Mutating a minibinder against a Mesorhizobium CAP domain

The target was a CAP domain-containing protein from an unclassified Mesorhizobium, and the sequence used may be just one domain of it.

Target sequence: MAVLVSSCVGTAQPVVAADFGPETLGLVNSYRGNRGLPLLSSHPTLKALARQHSQYQAARHHIGHDGYRERSAKAKAAGTSGICVENVGAGYRDARQLFSGWRSSRRHNRNLLRQGLRYAGISVVGGYATFFACE

The site comprised a loop from H61 to H65, a strand from V88 to A90, the following loop through R93, and a largely helical stretch from Q97 to H108. The binder, 67 residues long, faced it mainly with its second helix.

Starting binder sequence: MKKELTKEEKEALENLKKQIKEAVEKGEFDIADDYLGALYFKLKDAGYPELAEKEKKKKGKYEKEKQ

Folding the sequences together gives this model.
């Protein structure tokens, strides 16, 4: 008996944008490592906070830092210093574009290279990105 | 490689320009830089690298416009 498996290979279908946040953190860490800075550990609470903020931005179709102080307080309650930085973004196709966009902006680049950072979470939802990192 | 922009692509580029203008008007210059970065890559991906570079040169210069 032949098992009929309908193959969709080659069929163009809408694809929900993948969360390339983890790949972006890898690029950030390569960048930090090349400069002798400590690598950022993926922190589950910070990743969840970044995802929640990316979801908020996607729902409103705008990027911004709404709720930043609350996120920092939650990060402190989760064992970080609560001294945090945040980058946001929208409309980048993949991790390399997102990283390049942040690196080429002085304010965002300063956040990527903040010496005291130890923990981070990056999440992309619906093309909306959040980098949230703490000492 | 250049390609003809679709109606949807033209609308996306115009929306990004609008978002940049709005962010600058609010003094949210990091937000403006993020939208500008996306605009840059959309123009490059569409085959307009010279225009993309022209737009990129605007990064970080918005504060003088606000003053």

Every structure and every effect on binding described here came from a computer model, and none was measured. Each trial mutated the reference, meaning the best design up to that point. Mutations always refer to binder residues.

Trial 1, I31M, was predicted to destabilize the complex greatly. I31, in helix 2, had packed against the target's I63, whereas the variant could not be placed with confidence. Methionine is also hydrophobic, so a greasy side chain alone was apparently not enough.

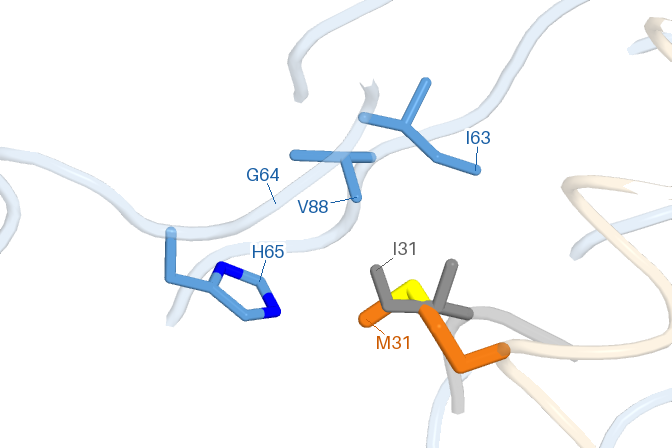
I31M is shown near target I63, G64, H65 and V88, with the old side chain gray, the new one orange and target residues blue. Only one of the repeated predictions is pictured each time, with dashes for its possible hydrogen bonds; the description keeps to bonds found in a majority of the models.

In trial 2, A38I was strongly disfavored by the calculation. The small A38 of helix 2 had rested against target G91, and with isoleucine no reliable binding arrangement emerged. Glycine lets a partner come right up to the backbone, which probably left little room for a branched side chain.

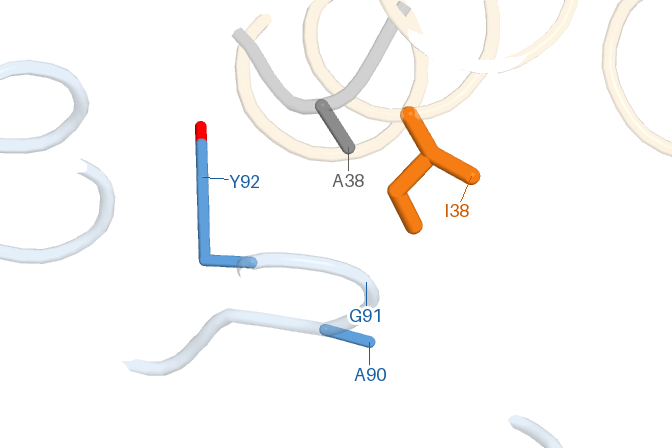
A38I is shown with target A90, G91 and Y92.

With D45N in trial 3, predicted binding was sharply reduced. D45, further along helix 2, had formed a salt bridge with target R93 and a hydrogen bond with Q97. Asparagine keeps the shape but removes the charge, which may have contributed to the model's failure to settle on a complex.

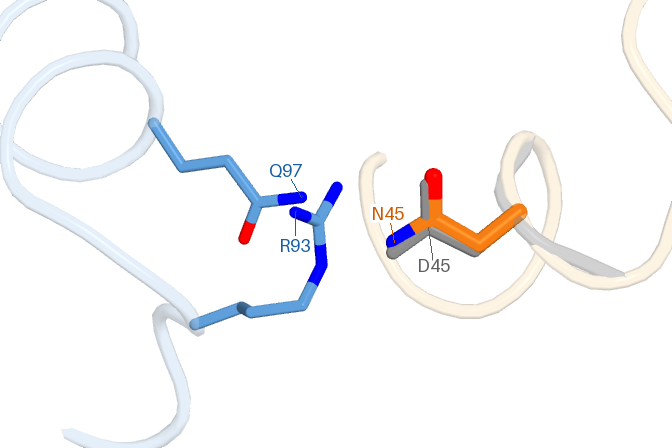
D45N, laid onto the reference pose, is shown with target R93 and Q97.

Trial 4, K59L, was predicted to stabilize the complex. The lysine, in a binder loop, had hydrogen-bonded to target S104, while leucine packed against both S104 and S105. Binder D33 lost its hydrogen bond and packing with S105. A compact nonpolar cover seemed to suit these serines better than a flexible, charged chain. K59L entered the reference.

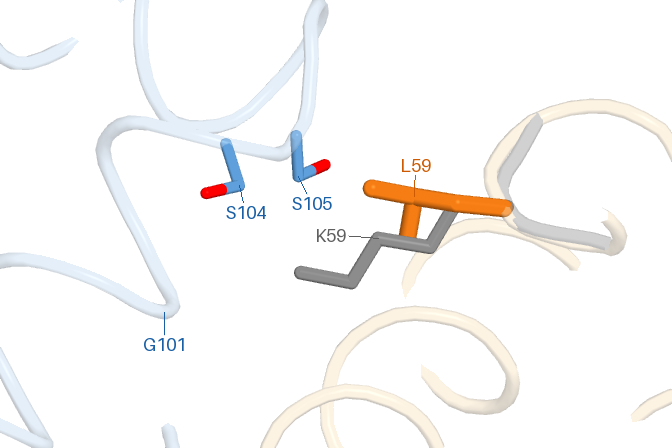
K59L is shown with target G101, S104 and S105.

The F41Y variant of trial 5 was predicted to bind worse. F41, in helix 2, had packed on target Y92, Q97 and S100. Tyrosine kept Y92 and Q97 but lost S100, and its hydroxyl gained no hydrogen bond, suggesting that the spot fitted a plain ring better.

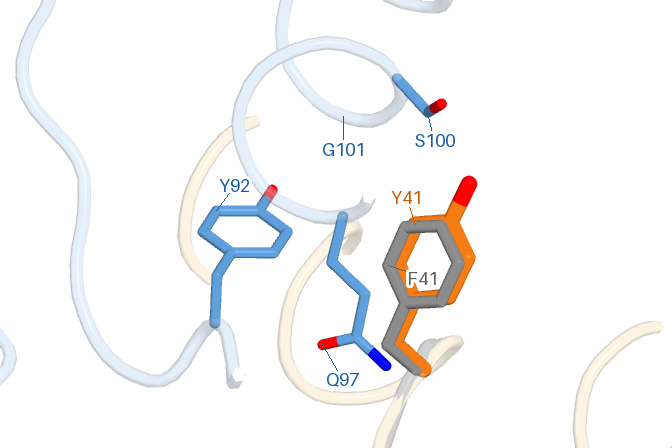
F41Y is shown with target Y92, Q97, S100 and G101.

Trial 6 introduced L16N, and predicted binding was greatly reduced. L16, in helix 1, had only grazed target A90, and asparagine made no lasting contact, although binder D33 regained its hold on S105. These contacts hardly explained the loss. The leucine may have supported the binder's own fold, a job for which polar asparagine is poorly suited.

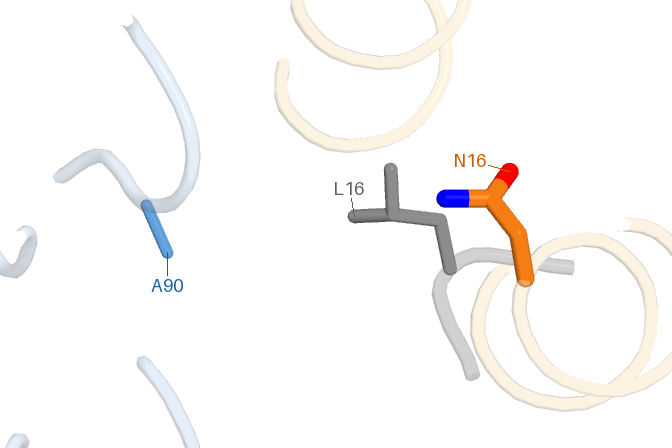
L16N is shown with target A90.

D45E, in trial 7, was disfavored by the calculation. Glutamate retained the salt bridge to target R93 and the hydrogen bond to Q97, so the contacts did not account for the result. Its extra methylene may have made the same interactions more costly to hold in place.

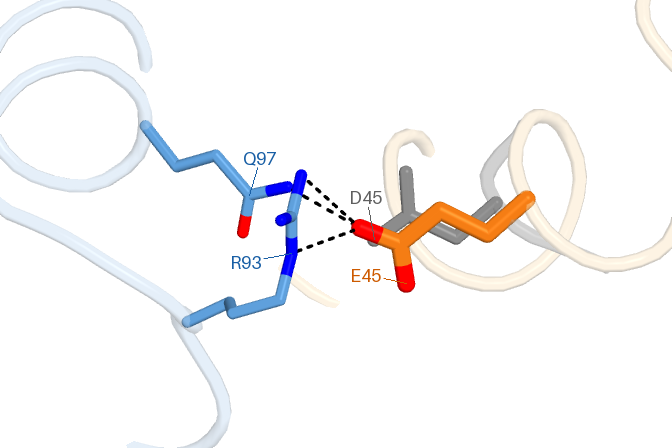
D45E is shown with target R93 and Q97.

Trial 8 combined A32E, F41Q and E53P, and was predicted to bind far worse, with no dependable placement. Neither A32 in helix 2 nor E53 in helix 3 had steadily touched the target. Glutamine removed the ring that lay on target Y92, Q97 and S100, and proline can break a helix, but the causes could not be separated.

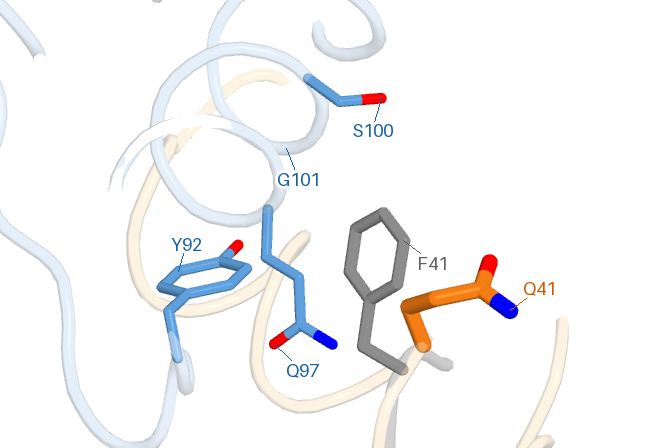
F41Q, laid onto the reference pose, is shown with target Y92, Q97, S100 and G101.

In trial 9, D33W was predicted to destabilize the complex severely. D33, in helix 2, had been only brushing target S105 and H108, yet replacing it left the binding arrangement uncertain. A light contact evidently did not guarantee room for an indole ring, though the lost charge could also have mattered.

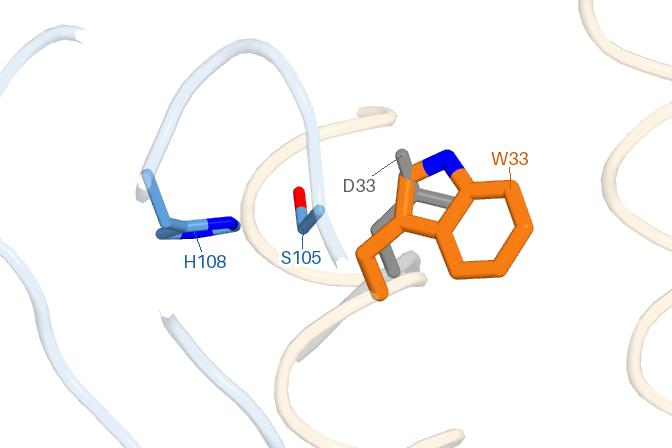
D33W, laid onto the reference pose, is shown with target S105 and H108.

Trial 10 made D30T, D34N and K42Q together in helix 2, and predicted binding was much reduced. D30 had hydrogen-bonded to target H65, and K42 to the backbone of G91. D34 had packed on target I63 and H108, with a hydrogen bond to H108 and a backbone one to Y92. The variant had no trustworthy pose, and no single lost charge could be blamed.

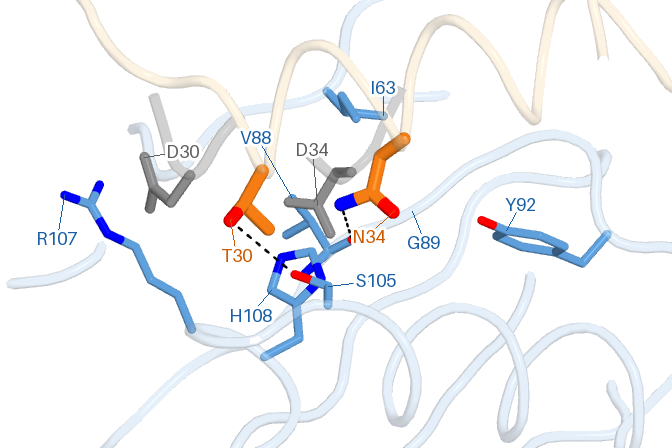
D34N and D30T are shown with target I63, V88, G89, Y92, S105, R107 and H108.

The combination of G37Q, A38F and D45E in trial 11 was heavily disfavored, and the model could not dock it convincingly. G37, in helix 2, had scarcely reached target Y92, while A38 had packed on G91 and Y92 and made a backbone hydrogen bond to Y92. Crowding by phenylalanine would fit the A38I result, but D45E had carried its own penalty, and the part played by G37Q was unknown.

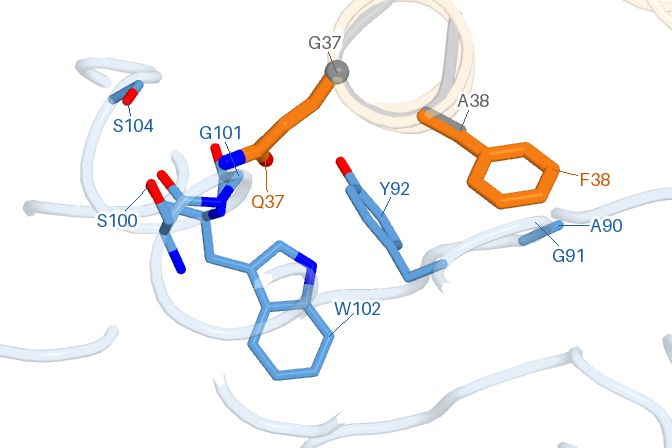
A38F and G37Q, laid onto the reference pose, are shown with target A90, G91, Y92, S100, G101, W102 and S104.

With G37M in trial 12, predicted binding was improved. Where glycine had hardly touched the target, methionine packed on Y92, G101 and S104, probably filling an empty space. It also favors helices more than glycine does. Binder D34 gained hydrogen bonds to target Y92 and the A90 backbone, and traded packing on H108 for Y92, while A38 lost its backbone hydrogen bond. G37M joined K59L in the reference.

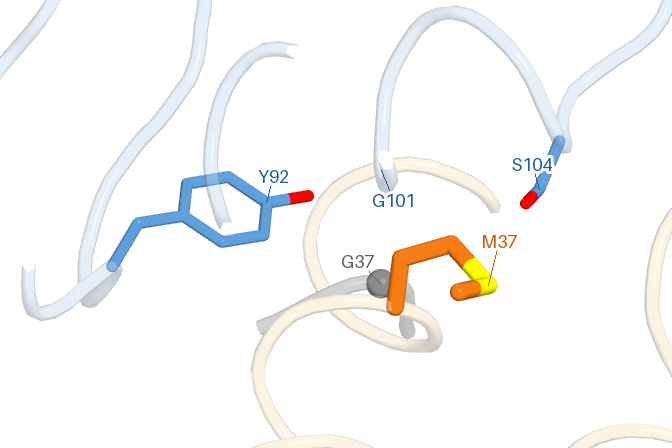
G37M is shown with target Y92, G101 and S104.

Trial 13, carrying E22N, I31W and L59N, was predicted to bind much worse. E22, in helix 1, had been marginally in contact with target H62, I31 had packed on I63, and L59 had covered S104 and S105. No clear complex was found. Tryptophan's bulk and the loss of the leucine were both plausible causes.

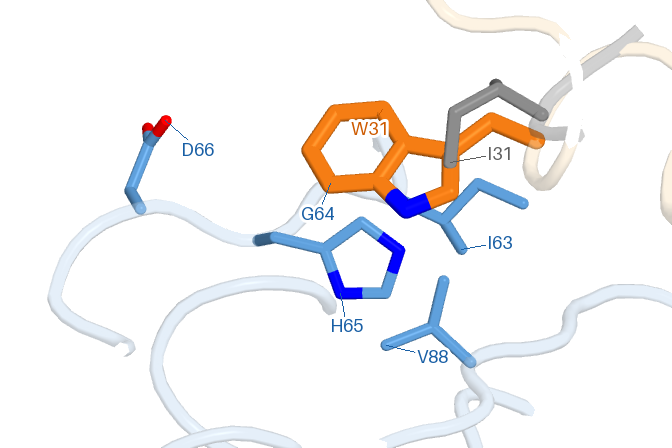
I31W, laid onto the reference pose, is shown with target I63, G64, H65, D66 and V88.

Trial 14 brought together E28L, I31V and D34S, and was favored by the calculation. Loop position 28 made no steady target contact before or after, and V31 still packed on target I63. S34 kept the backbone hydrogen bond to Y92 and formed a hydrogen bond to the V88 backbone, giving up the aspartate's packing and its other bonds to A90, Y92 and W102. A small neutral side chain may have been easier to bury there, but no mutation was tested alone. All three were carried forward.

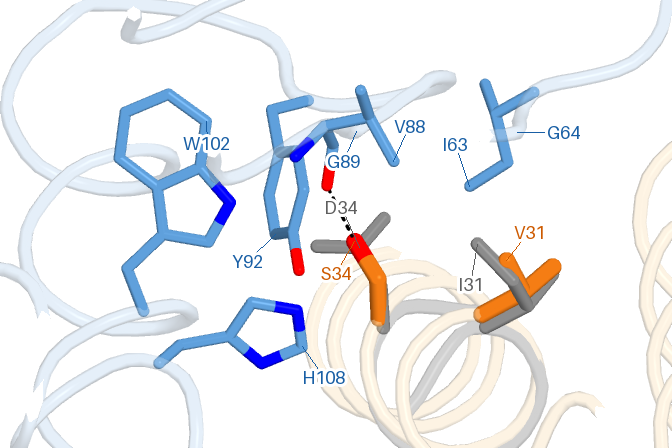
D34S and I31V are shown with target I63, G64, V88, G89, Y92, W102 and H108.

In trial 15, D45Y was predicted to destabilize the complex. Tyrosine only skimmed target R93 and Q97, losing the salt bridge and hydrogen bond, and binder Q19 moved its hydrogen bond from target H62 to the H61 backbone. Together with the asparagine and glutamate results, this suggested that both charge and short reach mattered at position 45.

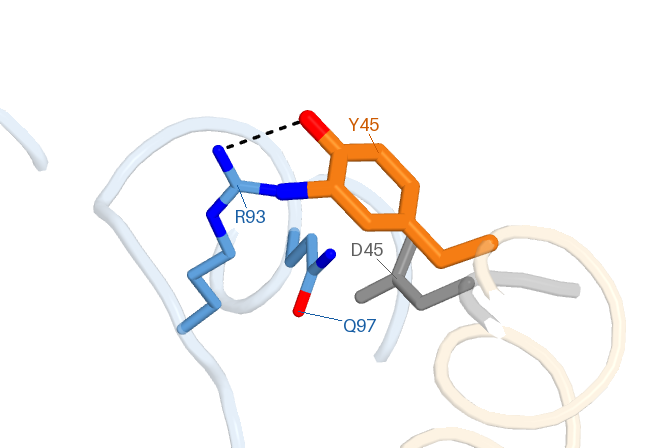
D45Y is shown with target R93 and Q97.

Trial 16, with V31F, L59F and E63D, was strongly disfavored and gave no credible pose. Rings replaced the aliphatic side chains lying on target I63 and on S104 and S105. In helix 4, the binder's E63 had formed a salt bridge with target R107, which a shorter aspartate might not reach. Any of these could have contributed.

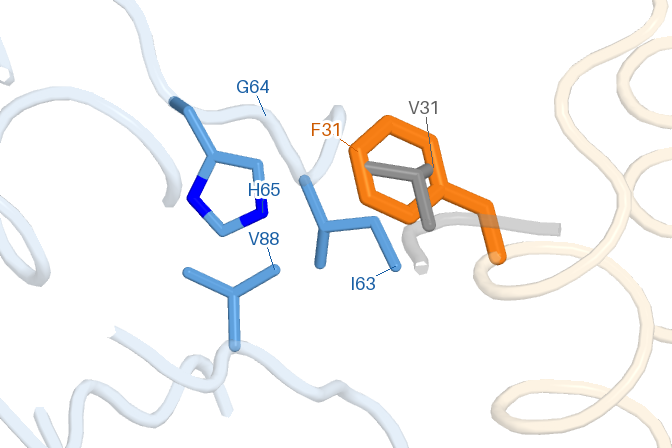
V31F is shown with target I63, G64, H65 and V88.

For V31Q in trial 17, predicted binding was essentially unchanged, and the reference kept valine. Glutamine still packed on target I63. Binder D30 lost its hydrogen bonds to H65 and H108 but gained packing on R107, and Q19 lost its bond to H62. Since glutamine is nearly as long as methionine, length alone did not explain the earlier I31M result.

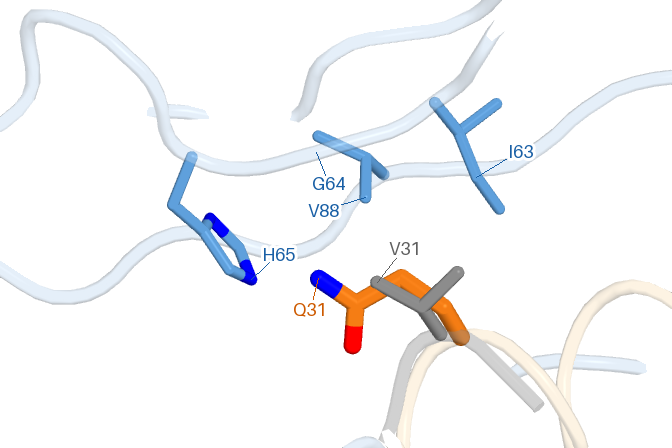
V31Q is shown with target I63, G64, H65 and V88.

Trial 18 combined D33L, S34F and Y35L in helix 2, and was predicted to bind far worse, without a well-defined complex. D33 had lain lightly against target S105 and H108, S34 had hydrogen-bonded to the V88 backbone, and Y35 had both packed on I63 and bonded to its backbone. Nonpolar side chains cannot make those bonds, and phenylalanine may have crowded the strand, but the effects were not isolated.

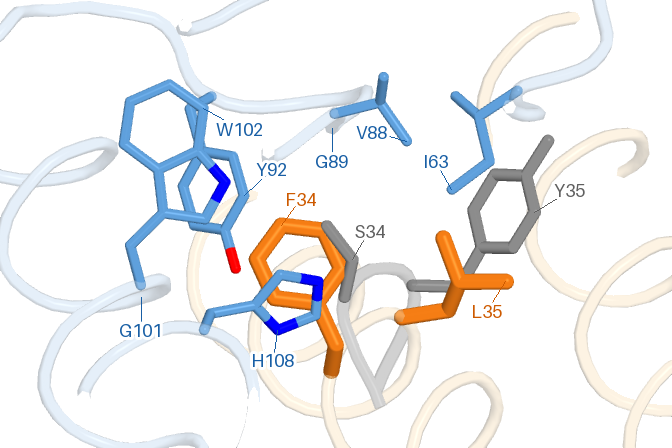
S34F and Y35L are shown with target I63, V88, G89, Y92, G101, W102 and H108.

With E22Q, M37N and A38V in trial 19, predicted binding was greatly reduced. Position 22 lost its faint contact with target H62, and V38 still packed on G91 and Y92. N37 packed on Y92 and G101 and added hydrogen bonds to Y92, S104 and the G101 backbone. Elsewhere, binder Q19, F41 and D45 lost their contacts with target H62, S100 and Q97, respectively. Valine may have nudged the helix away, or asparagine may have been costly to bury. The new hydrogen bonds evidently did not compensate.

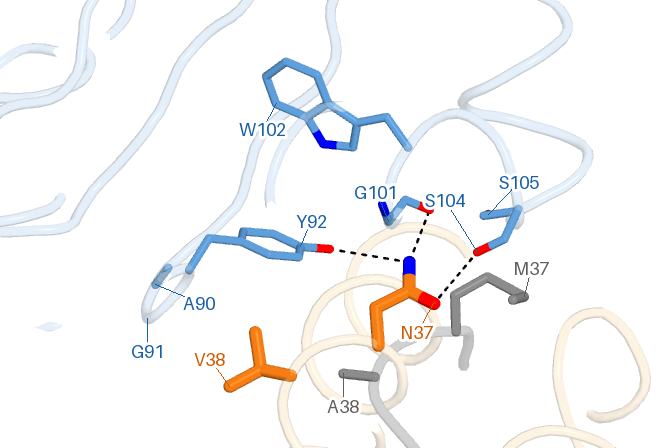
M37N and A38V are shown with target A90, G91, Y92, G101, W102, S104 and S105.

The best design overall came from trial 14 and carried E28L, I31V, D34S, G37M and K59L. It was predicted to bind far better than the starting design, with a confidently modelled interface.

Final binder sequence: MKKELTKEEKEALENLKKQIKEAVEKGLFDVADSYLMALYFKLKDAGYPELAEKEKKKLGKYEKEKQ

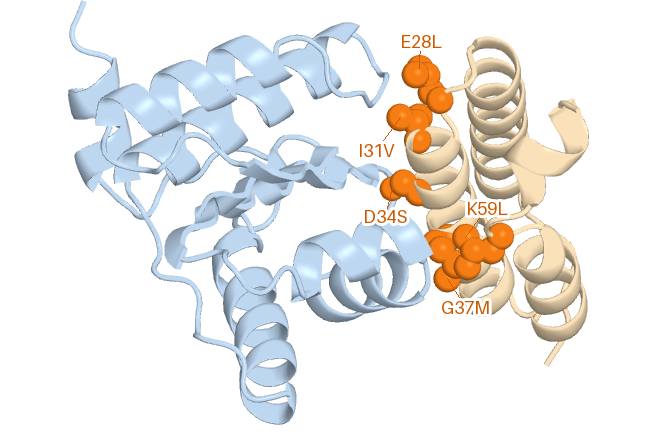
The final complex is shown with the target pale blue, the binder pale orange and side chains that differ from the start as orange spheres.

Against this target, the predictions favored a helix fitted closely around Y92. They preferred methionine at binder position 37, lying on target Y92, G101 and S104, a small alanine at 38 against G91, and phenylalanine at 41 on Y92, Q97 and S100. Aspartate at 45 suited target R93 and Q97, and leucine at 59 suited S104 and S105. Near target I63, valine or glutamine served at 31, and serine at 34 reached the V88 backbone, though it was favored only as part of a combination. Binder Q19, D30, Y35 and E63 completed the interface at target H62, H65, I63 and R107, respectively, but were never varied alone.

The predictions argued against enlarging A38, adding a hydroxyl to F41, lengthening or neutralizing D45, and placing methionine at 31, tryptophan at 33 or asparagine at 16. Aromatic rings at 31, 34 or 59 appeared only in disfavored combinations and warrant caution. Overall, snug packing seemed a better guide to predicted binding than added hydrogen bonds.